Client: The target is the RNA-binding protein KhpA: MGELVEIIAKALVDNPDEVEVNEIEGTQSVIIELKVAEEDMGKIIGKQGRIAKAIRTVVKAAAIKENKRVVVEIIQ

My starting nanobody is: DVQLVESGGGSVQAGGSLRLSCAASGKTSSIYAMGWFRQAPGKEREGVAAGSKITGRTYYADSVKGRFTVSLDNAENTVYLQMNSLKPEDTALYYCAAEDPGGFIVLSEEFYDYWGQGTQVTVSS

This is the structural model for those sequences.
């Protein structure tokens, strides 16, 4: 799951080499920590949020398939 | 379904403080994040602050960093917004919002599934 988030983020940001993803898996939940270059932060959390929309779509589908709660959180 | 009820709005002088509260009721166990948005007259609604119910991480718009603090009480399903050093430009209708499926904690209103009716904050000079 984290691999998909990483692939999507790297495909869409200006600084793909600075994308880092860490997946923390629990029994009923998955936390995906996403770090991007400071310059790319606005593209993810901005009003047009194209990258965030793509990531949410994939995460929502995967959460249903695995019957787990999944959250993506941006870290610095 | 989830219902959100805001409280704590009102009128204050510039430099003053207010604390907004938002209580969630209904099917609250599915909520991953809660946050605050605001809409000033003639402007689009904008994100103010949000918090994760899973990790406790918080996120702020640049215009409010250092002045506003969002906090969550998971036991009460309540989110708070402590607003300090208020300015006339903070005058707006403040909405509570909550995110349900496949959480992605951002300040874009399209990711929030449930909304309150809003509470008015007016800051006079």
């Amino acid at each position: 799951m984290g691999e998909l988030v990483e692939i999507i983020a790297k495909a869409l940001v200006d600084n793909p080499d600075e994308v880092e993803v860490n997946e923390i898996e629990g029994t009923q939940s998955v936390i995906i920590e996403l770090k991007v270059a400071e310059e790319d932060m606005g593209k993810i959390i901005g009003k047009q949020g194209r990258i965030a929309k793509a990531i949410r779509t994939v995460v929502k589908a995967a959460a249903i398939k695995e019957n787990k709660r999944v959250v993506v959180e941006i870290i610095q | 379904d989830v219902q959100l009820v805001e409280s704590g709005g009102g009128s204050v002088q510039a430099g003053g403080s207010l604390r907004l509260s938002c209580a969630a009721s209904g099917k609250t166990s599915s909520i991953y994040a809660m946050g605050w948005f605001r809409q000033a007259p003639g402007k689009e609604r904008e994100g103010v602050a949000a918090g994760s119910k899973i990790t406790g991480r918080t996120y702020y718009a640049d215009s409010v960093k250092g002045r506003f603090t969002v906090s969550l009480d998971n036991a009460e399903n309540t989110v708070y917004l402590q607003m300090n050093s208020l300015k006339p430009e903070d005058t707006a209708l403040y909405y509570c919002a909550a995110e349900d499926p496949g959480g992605f904690i951002v300040l874009s209103e399209e990711f929030y599934d449930y909304w309150g009716q809003g509470t008015q904050v007016t800051v006079s000079s």

How does it sit?

Consultant: The structures and effects here are all computed, with scores taken at the interface, and none is measured. Numbering runs sequentially along each chain, without an antibody scheme.

CDR3 lies between a target strand and the neighboring helices. Its G103 forms a backbone hydrogen bond with target V72, while F104 nestles among target I44, A52, I55, R56, V72 and I74. Binder E99 and D113 form salt bridges with target R56, and binder E110 with target K53. From CDR2, S52, T55 and R57 converge on target E73.

Client: What does I54->T + G103->D do?

Consultant: It scores below the starting design, which remains our template, the best design so far. No reliable pose emerges. Binder I54 rests on target I31 and V71, and G103 lies against the strand, so a polar replacement or added bulk could be responsible.

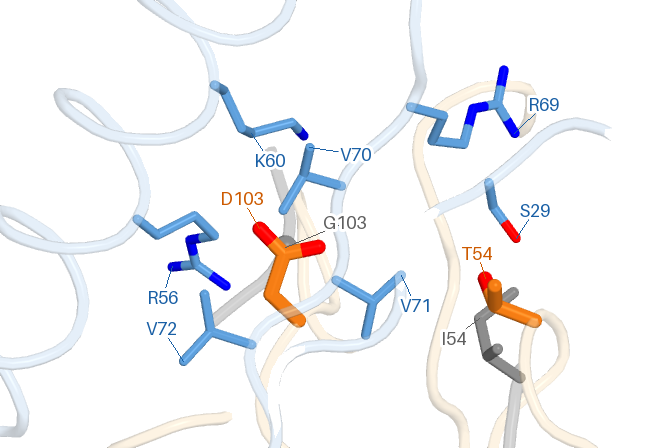
G103->D + I54->T near target R56, V71 and V72, with old side chains gray, new ones orange and target residues blue. Only one of the repeated predictions is pictured each time, with dashes for its possible hydrogen bonds; the text follows the consensus of the predictions, so the two can differ.

Client: And I31->L + P101->G in the binder?

Consultant: The calculation rates it about level, so the template stays. L31 only grazes target R69. G101 gains a backbone hydrogen bond to target K60, but binder E110 loses its packing on target K53, perhaps an even trade.

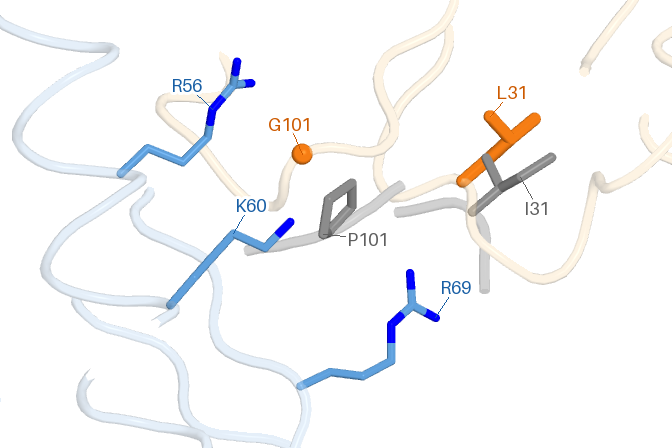
P101->G + I31->L with target R56, K60 and R69.

Client: What about F104->I + S108->A?

Consultant: This mutant is expected to enhance affinity and becomes the template. I104 keeps the phenylalanine's contacts except target I44. A108 trades a hydrogen bond to the target's G46 backbone for packing on K47. The pocket may suit a smaller hydrophobic residue, though neither mutation is tested alone.

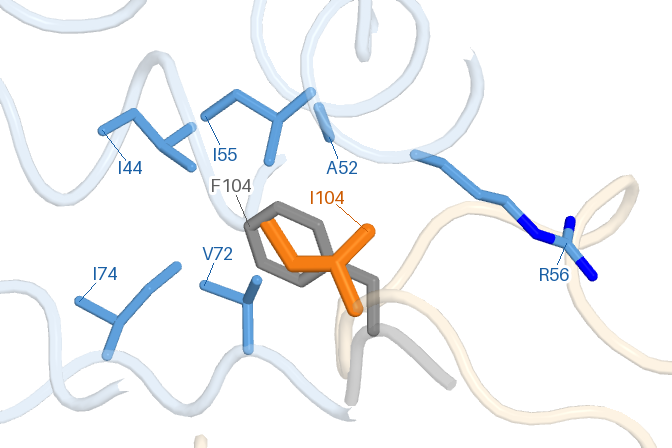
F104->I among target I44, A52, I55 and V72.

Client: How does S52->G + L107->I + E110->L fare?

Consultant: It is strongly disfavored by the calculation, with no dependable pose. In the template, S52 hydrogen-bonds to target E73, L107 holds target I45 through backbone and packing, and E110 pairs with target K53. Removing the hydroxyl, reshaping the leucine or dropping the charge could each matter.

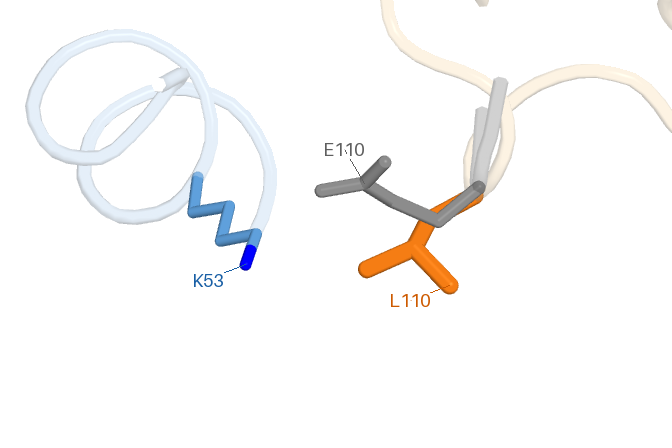
E110->L laid onto the template's pose beside target K53.

Client: What happens with Y32->F + I54->L + D100->E?

Consultant: It scores above the template and replaces it. F32 still touches target V71, L54 still touches target I31 and V71, and E100 makes no steady contact. The gains lie elsewhere, including a backbone hydrogen bond from binder G102 to target V70 and binder Y59 against target M41. The loops may settle better.

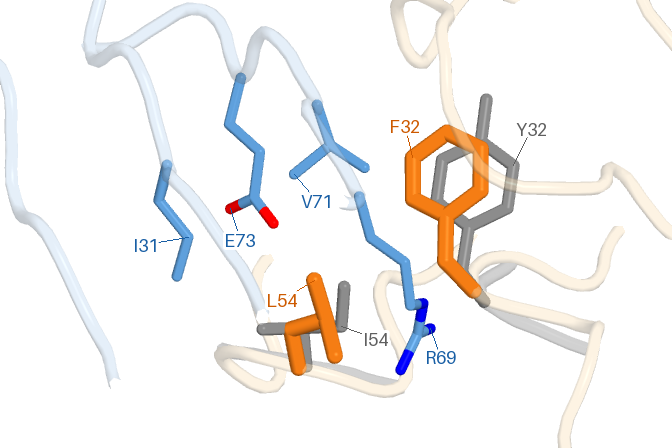
I54->L + Y32->F near target I31 and V71.

Client: And P101->G + G102->K?

Consultant: By the model, it is far less likely to bind. The template has P101 against target R69 and G102 bonded to the target's V70 backbone. The mutant has no trustworthy pose, so contacts cannot tell us why.

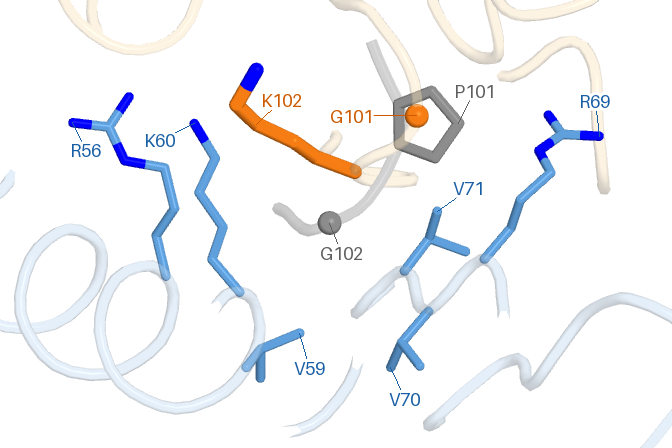
G102->K + P101->G laid onto the template's pose near target K60, R69 and V70.

Client: What does binder I31->L + P101->G do on the present template?

Consultant: Here it is computed to be favorable, and both mutations carry forward. L31 gains a backbone hydrogen bond to target R69, although G101 makes only glancing contacts and G102 loses its bond to target V70. The same pair was neutral earlier, so its value seems to depend on the surrounding residues.

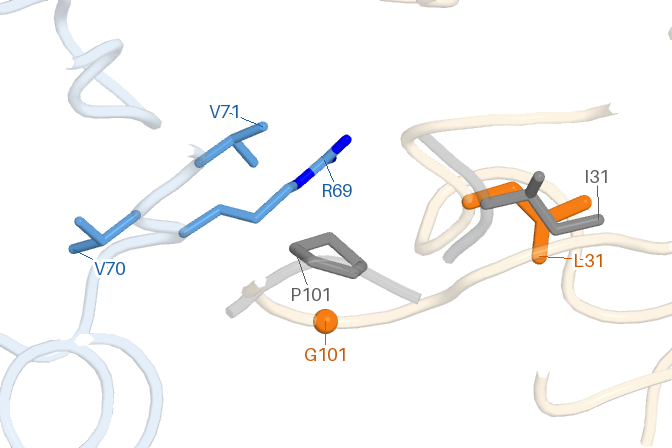
P101->G + I31->L beside target R69, V70 and V71.

Client: How about L54->I + E99->A?

Consultant: This is favored by the calculation and becomes the template. Either residue at binder position 54 covers target I31 and V71. E99 has already lost its original salt bridge, and A99 makes no steady contact either. The contacts leave this gain unexplained.

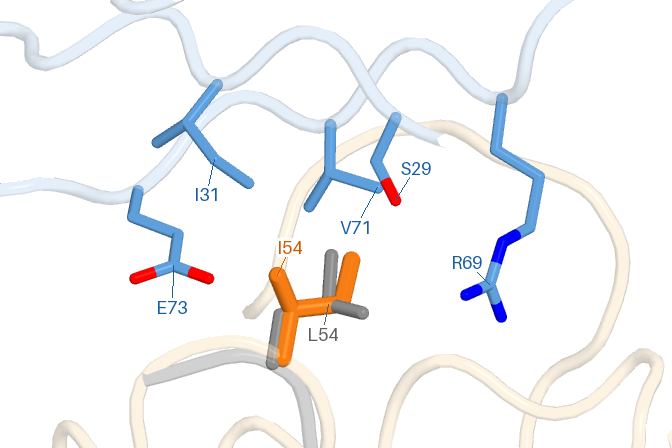
L54->I near target I31 and V71.

Client: What comes of F32->L + I54->K?

Consultant: It is expected to reduce affinity sharply. Both positions lose their hold on target V71: L32 just brushes target R69, and K54 just brushes target I31 and E73. A charged lysine is probably a poor cover for this hydrophobic patch, but the leucine may share the blame.

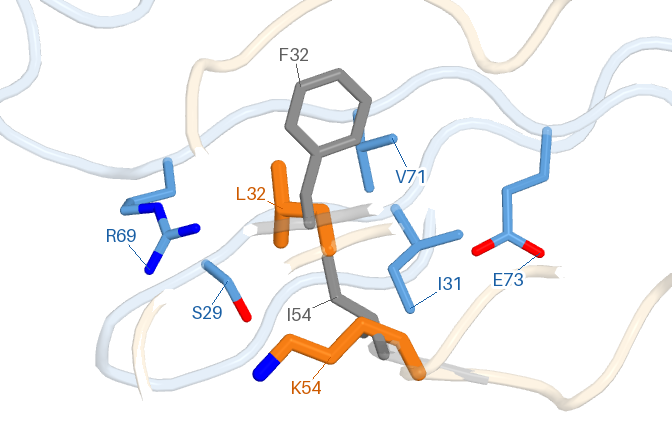
I54->K + F32->L near target I31, R69, V71 and E73.

Client: And F32->Y + S52->T?

Consultant: That mutant scores far below the template. Y32 keeps the contact with target V71, but T52 loses serine's hydrogen bond to target E73, and binder L107 lets go of target I45. Threonine's extra methyl may misplace the hydroxyl, though the tyrosine could also contribute.

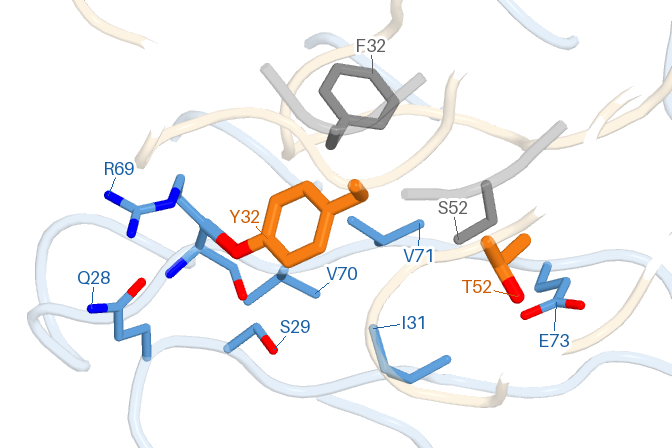
F32->Y + S52->T near target V71 and E73.

Client: What does G102->K do alone?

Consultant: It is expected to enhance affinity, and we carry it forward. Glycine scarcely reaches the target, whereas K102 lies along target A63, E66 and V70 and hydrogen-bonds to the E66 backbone. Binder G101 also gains a backbone bond with target V70. Lysine's long chain and polar tip seem to suit the end of this helix. Its earlier failure alongside G101 suggests that it needs the changes made since.

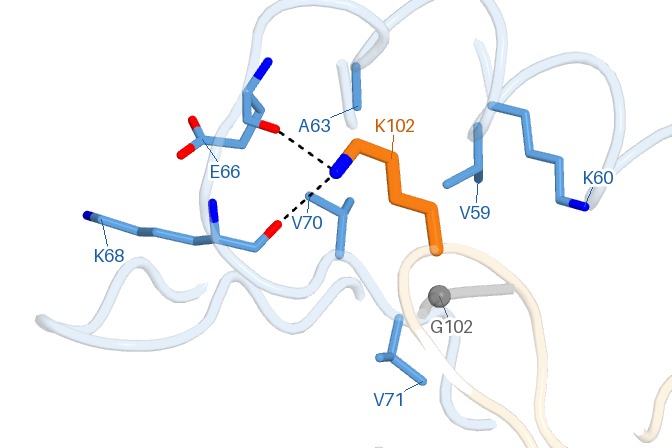
G102->K with target A63, E66 and V70.

Client: What about F32->D + S52->T + G103->S?

Consultant: The calculation finds it highly unfavorable and gives no credible pose. It puts a charge where F32 meets target V71, alters the serine bonded to target E73, and adds a side chain where G103 pairs with the backbone of target V70 and V72. Any of these could hurt.

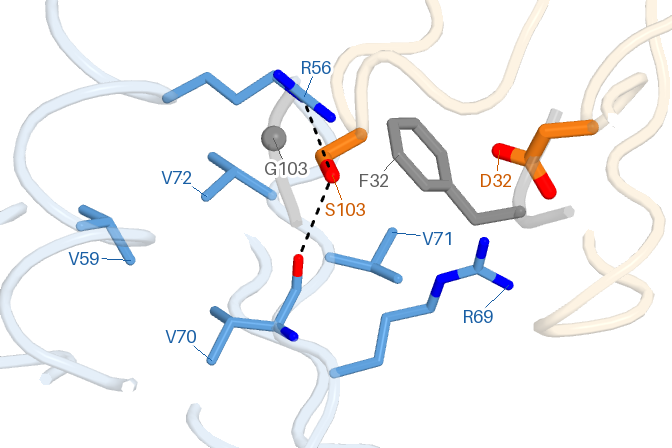
G103->S + F32->D near target V70, V71 and V72.

Client: And I105->F + E110->D?

Consultant: It is much less likely to bind, by the model. F105 keeps the backbone bond with target V72 but loses packing on target V71. D110 keeps the salt bridge to target K53 but no longer lies against it. Side-chain fit apparently matters even when polar bonds survive.

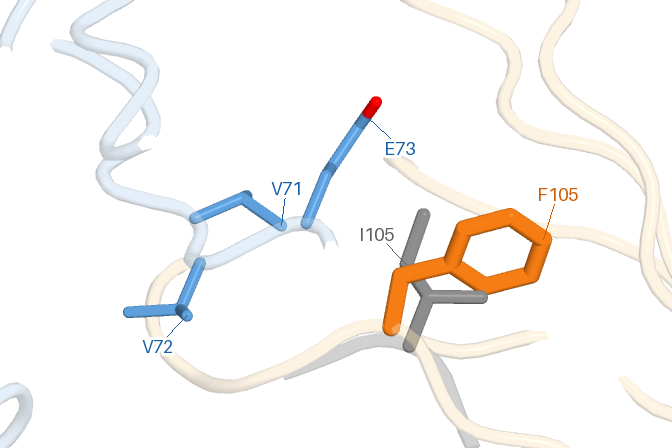
I105->F beside target V71, V72 and E73.

Client: How does Y59->R fare?

Consultant: It is heavily disfavored by the calculation, with no convincing pose. Binder Y59 rests on target I45 and I74 and hydrogen-bonds to the I74 backbone. Arginine can donate hydrogen bonds too, but probably cannot replace the ring against these hydrophobic residues.

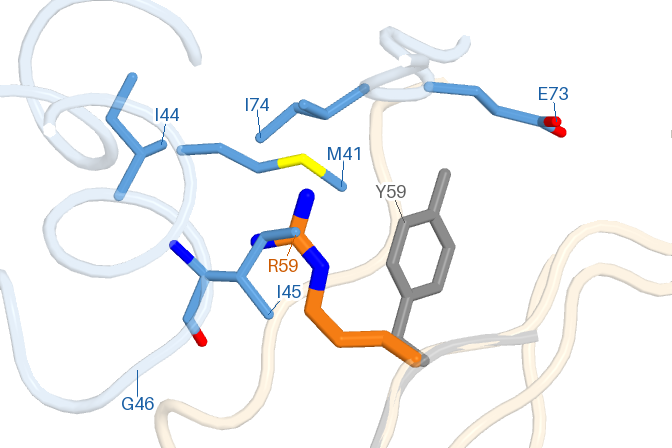
Y59->R laid onto the template's pose near target I45 and I74.

Client: What about L31->Y + T55->H?

Consultant: This scores well below the template, and no pose is reliable. Binder L31 bonds to target R69 through its backbone, while T55 touches target I31 and hydrogen-bonds to E73. Rings may be too bulky at one or both positions.

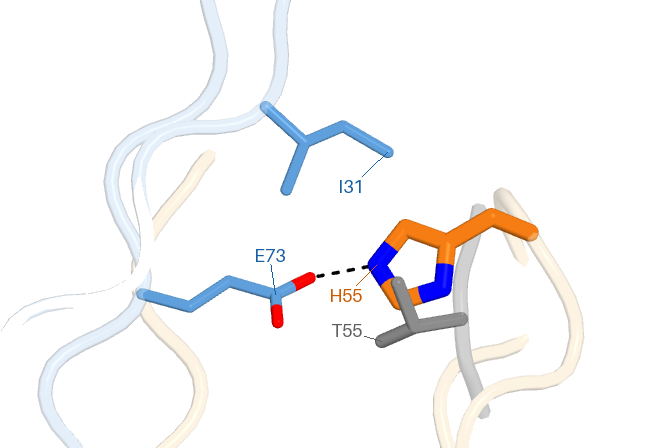
T55->H with target I31 and E73.

Client: And I104->L + V106->I?

Consultant: A large drop in affinity is predicted, again without a dependable pose. I104 fits against target A52, I55 and V72, and V106 against target I44, I45 and A52. Both replacements are hydrophobic, which suggests that shape matters in this groove.

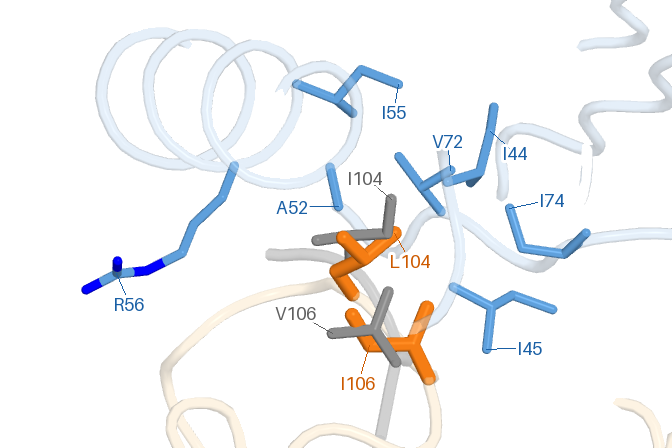
I104->L + V106->I among target I44, I45, A52, I55 and V72.

Client: What does T55->Y + G103->F give?

Consultant: It is computed to be very unfavorable and has no settled pose. Tyrosine replaces the small residue bonded to target E73, and phenylalanine may crowd the strand pairing at target V70 and V72. Every mutant altering either binder position scores lower, though each carries other changes.

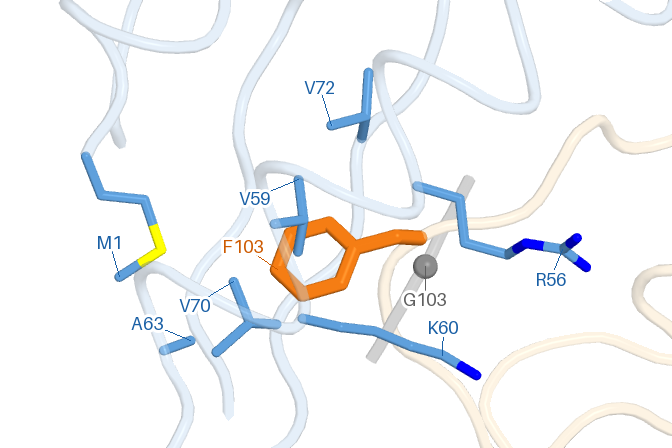
G103->F laid onto the template's pose near target V59, V70 and V72.

Client: How about F32->L by itself?

Consultant: It scores far below the template. The contact with target V71 disappears and the pose shifts. Binder L31 and I54 lose target R69, and binder D62 comes near the like-charged target E38. The aromatic ring seems to steady the nanobody, and its loss could also account for the earlier result with I54->K.

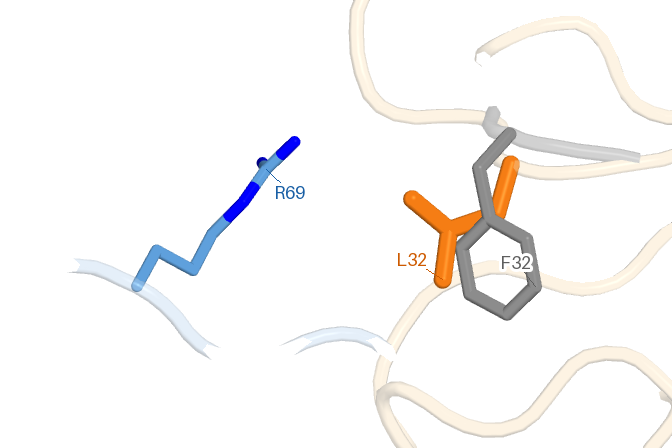
F32->L near target R69, with the old binder laid onto the new pose.

Client: And E100->D + K102->G?

Consultant: The calculation strongly disfavors it. Neither acid at binder position 100 contacts the target steadily. G102 makes a backbone bond to target K60 but gives up lysine's contacts with target A63, E66 and V70. That loss is the likely cause, since adding the lysine alone was favorable.

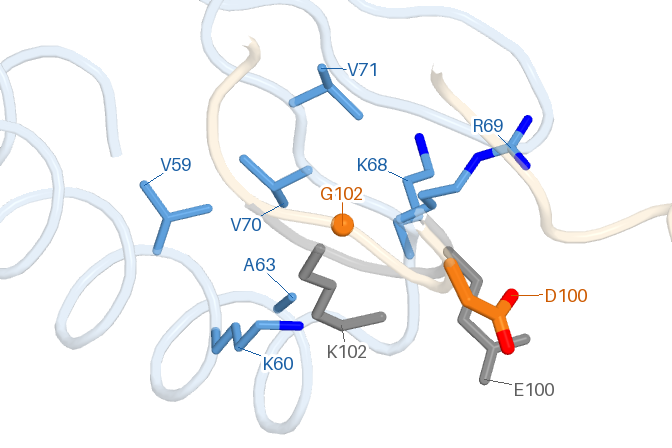
K102->G + E100->D near target K60, A63 and V70.

Client: Which design comes out best overall?

Consultant: The template reached with G102->K, which scores far above the start and has a confidently predicted interface. It carries I31->L + Y32->F + E99->A + D100->E + P101->G + G102->K + F104->I + S108->A.

Its sequence is: DVQLVESGGGSVQAGGSLRLSCAASGKTSSLFAMGWFRQAPGKEREGVAAGSKITGRTYYADSVKGRFTVSLDNAENTVYLQMNSLKPEDTALYYCAAAEGKGIIVLAEEFYDYWGQGTQVTVSS

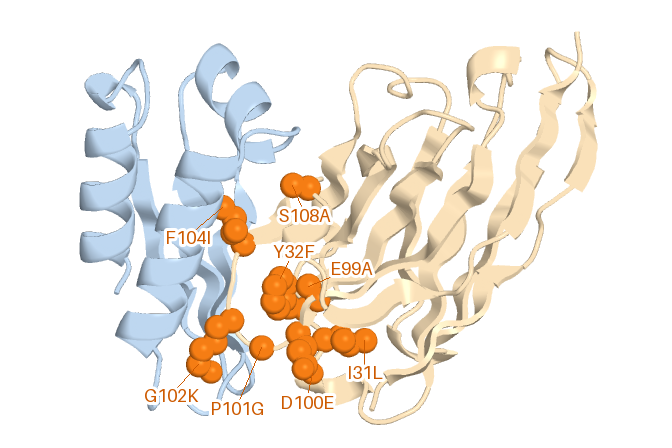
The final complex, with the target pale blue, the binder pale orange and side chains that differ from the start as orange spheres.

Client: So what does this target want from a binder?

Consultant: The predictions favor a CDR3 that pairs its backbone with target V70 and V72, using G101, G103 and I105. In this setting, binder K102 adds reach toward target A63 and E66. Branched hydrophobic residues at binder positions 104 to 107 fit against the strand and helices, with E110 and F111 meeting target K53.

They also favor an aromatic F32 and a hydrophobic I54 over target V71, small hydroxyl residues S52 and T55 plus a positive R57 around target E73, and Y59 against target I45 and I74.

The clearest things to avoid are leucine at binder position 32 and arginine at 59. Combined mutations also argue, less directly, against side chains at 103, rings at 55, charges on the hydrophobic patch and reshaping 104 to 107 once they fit.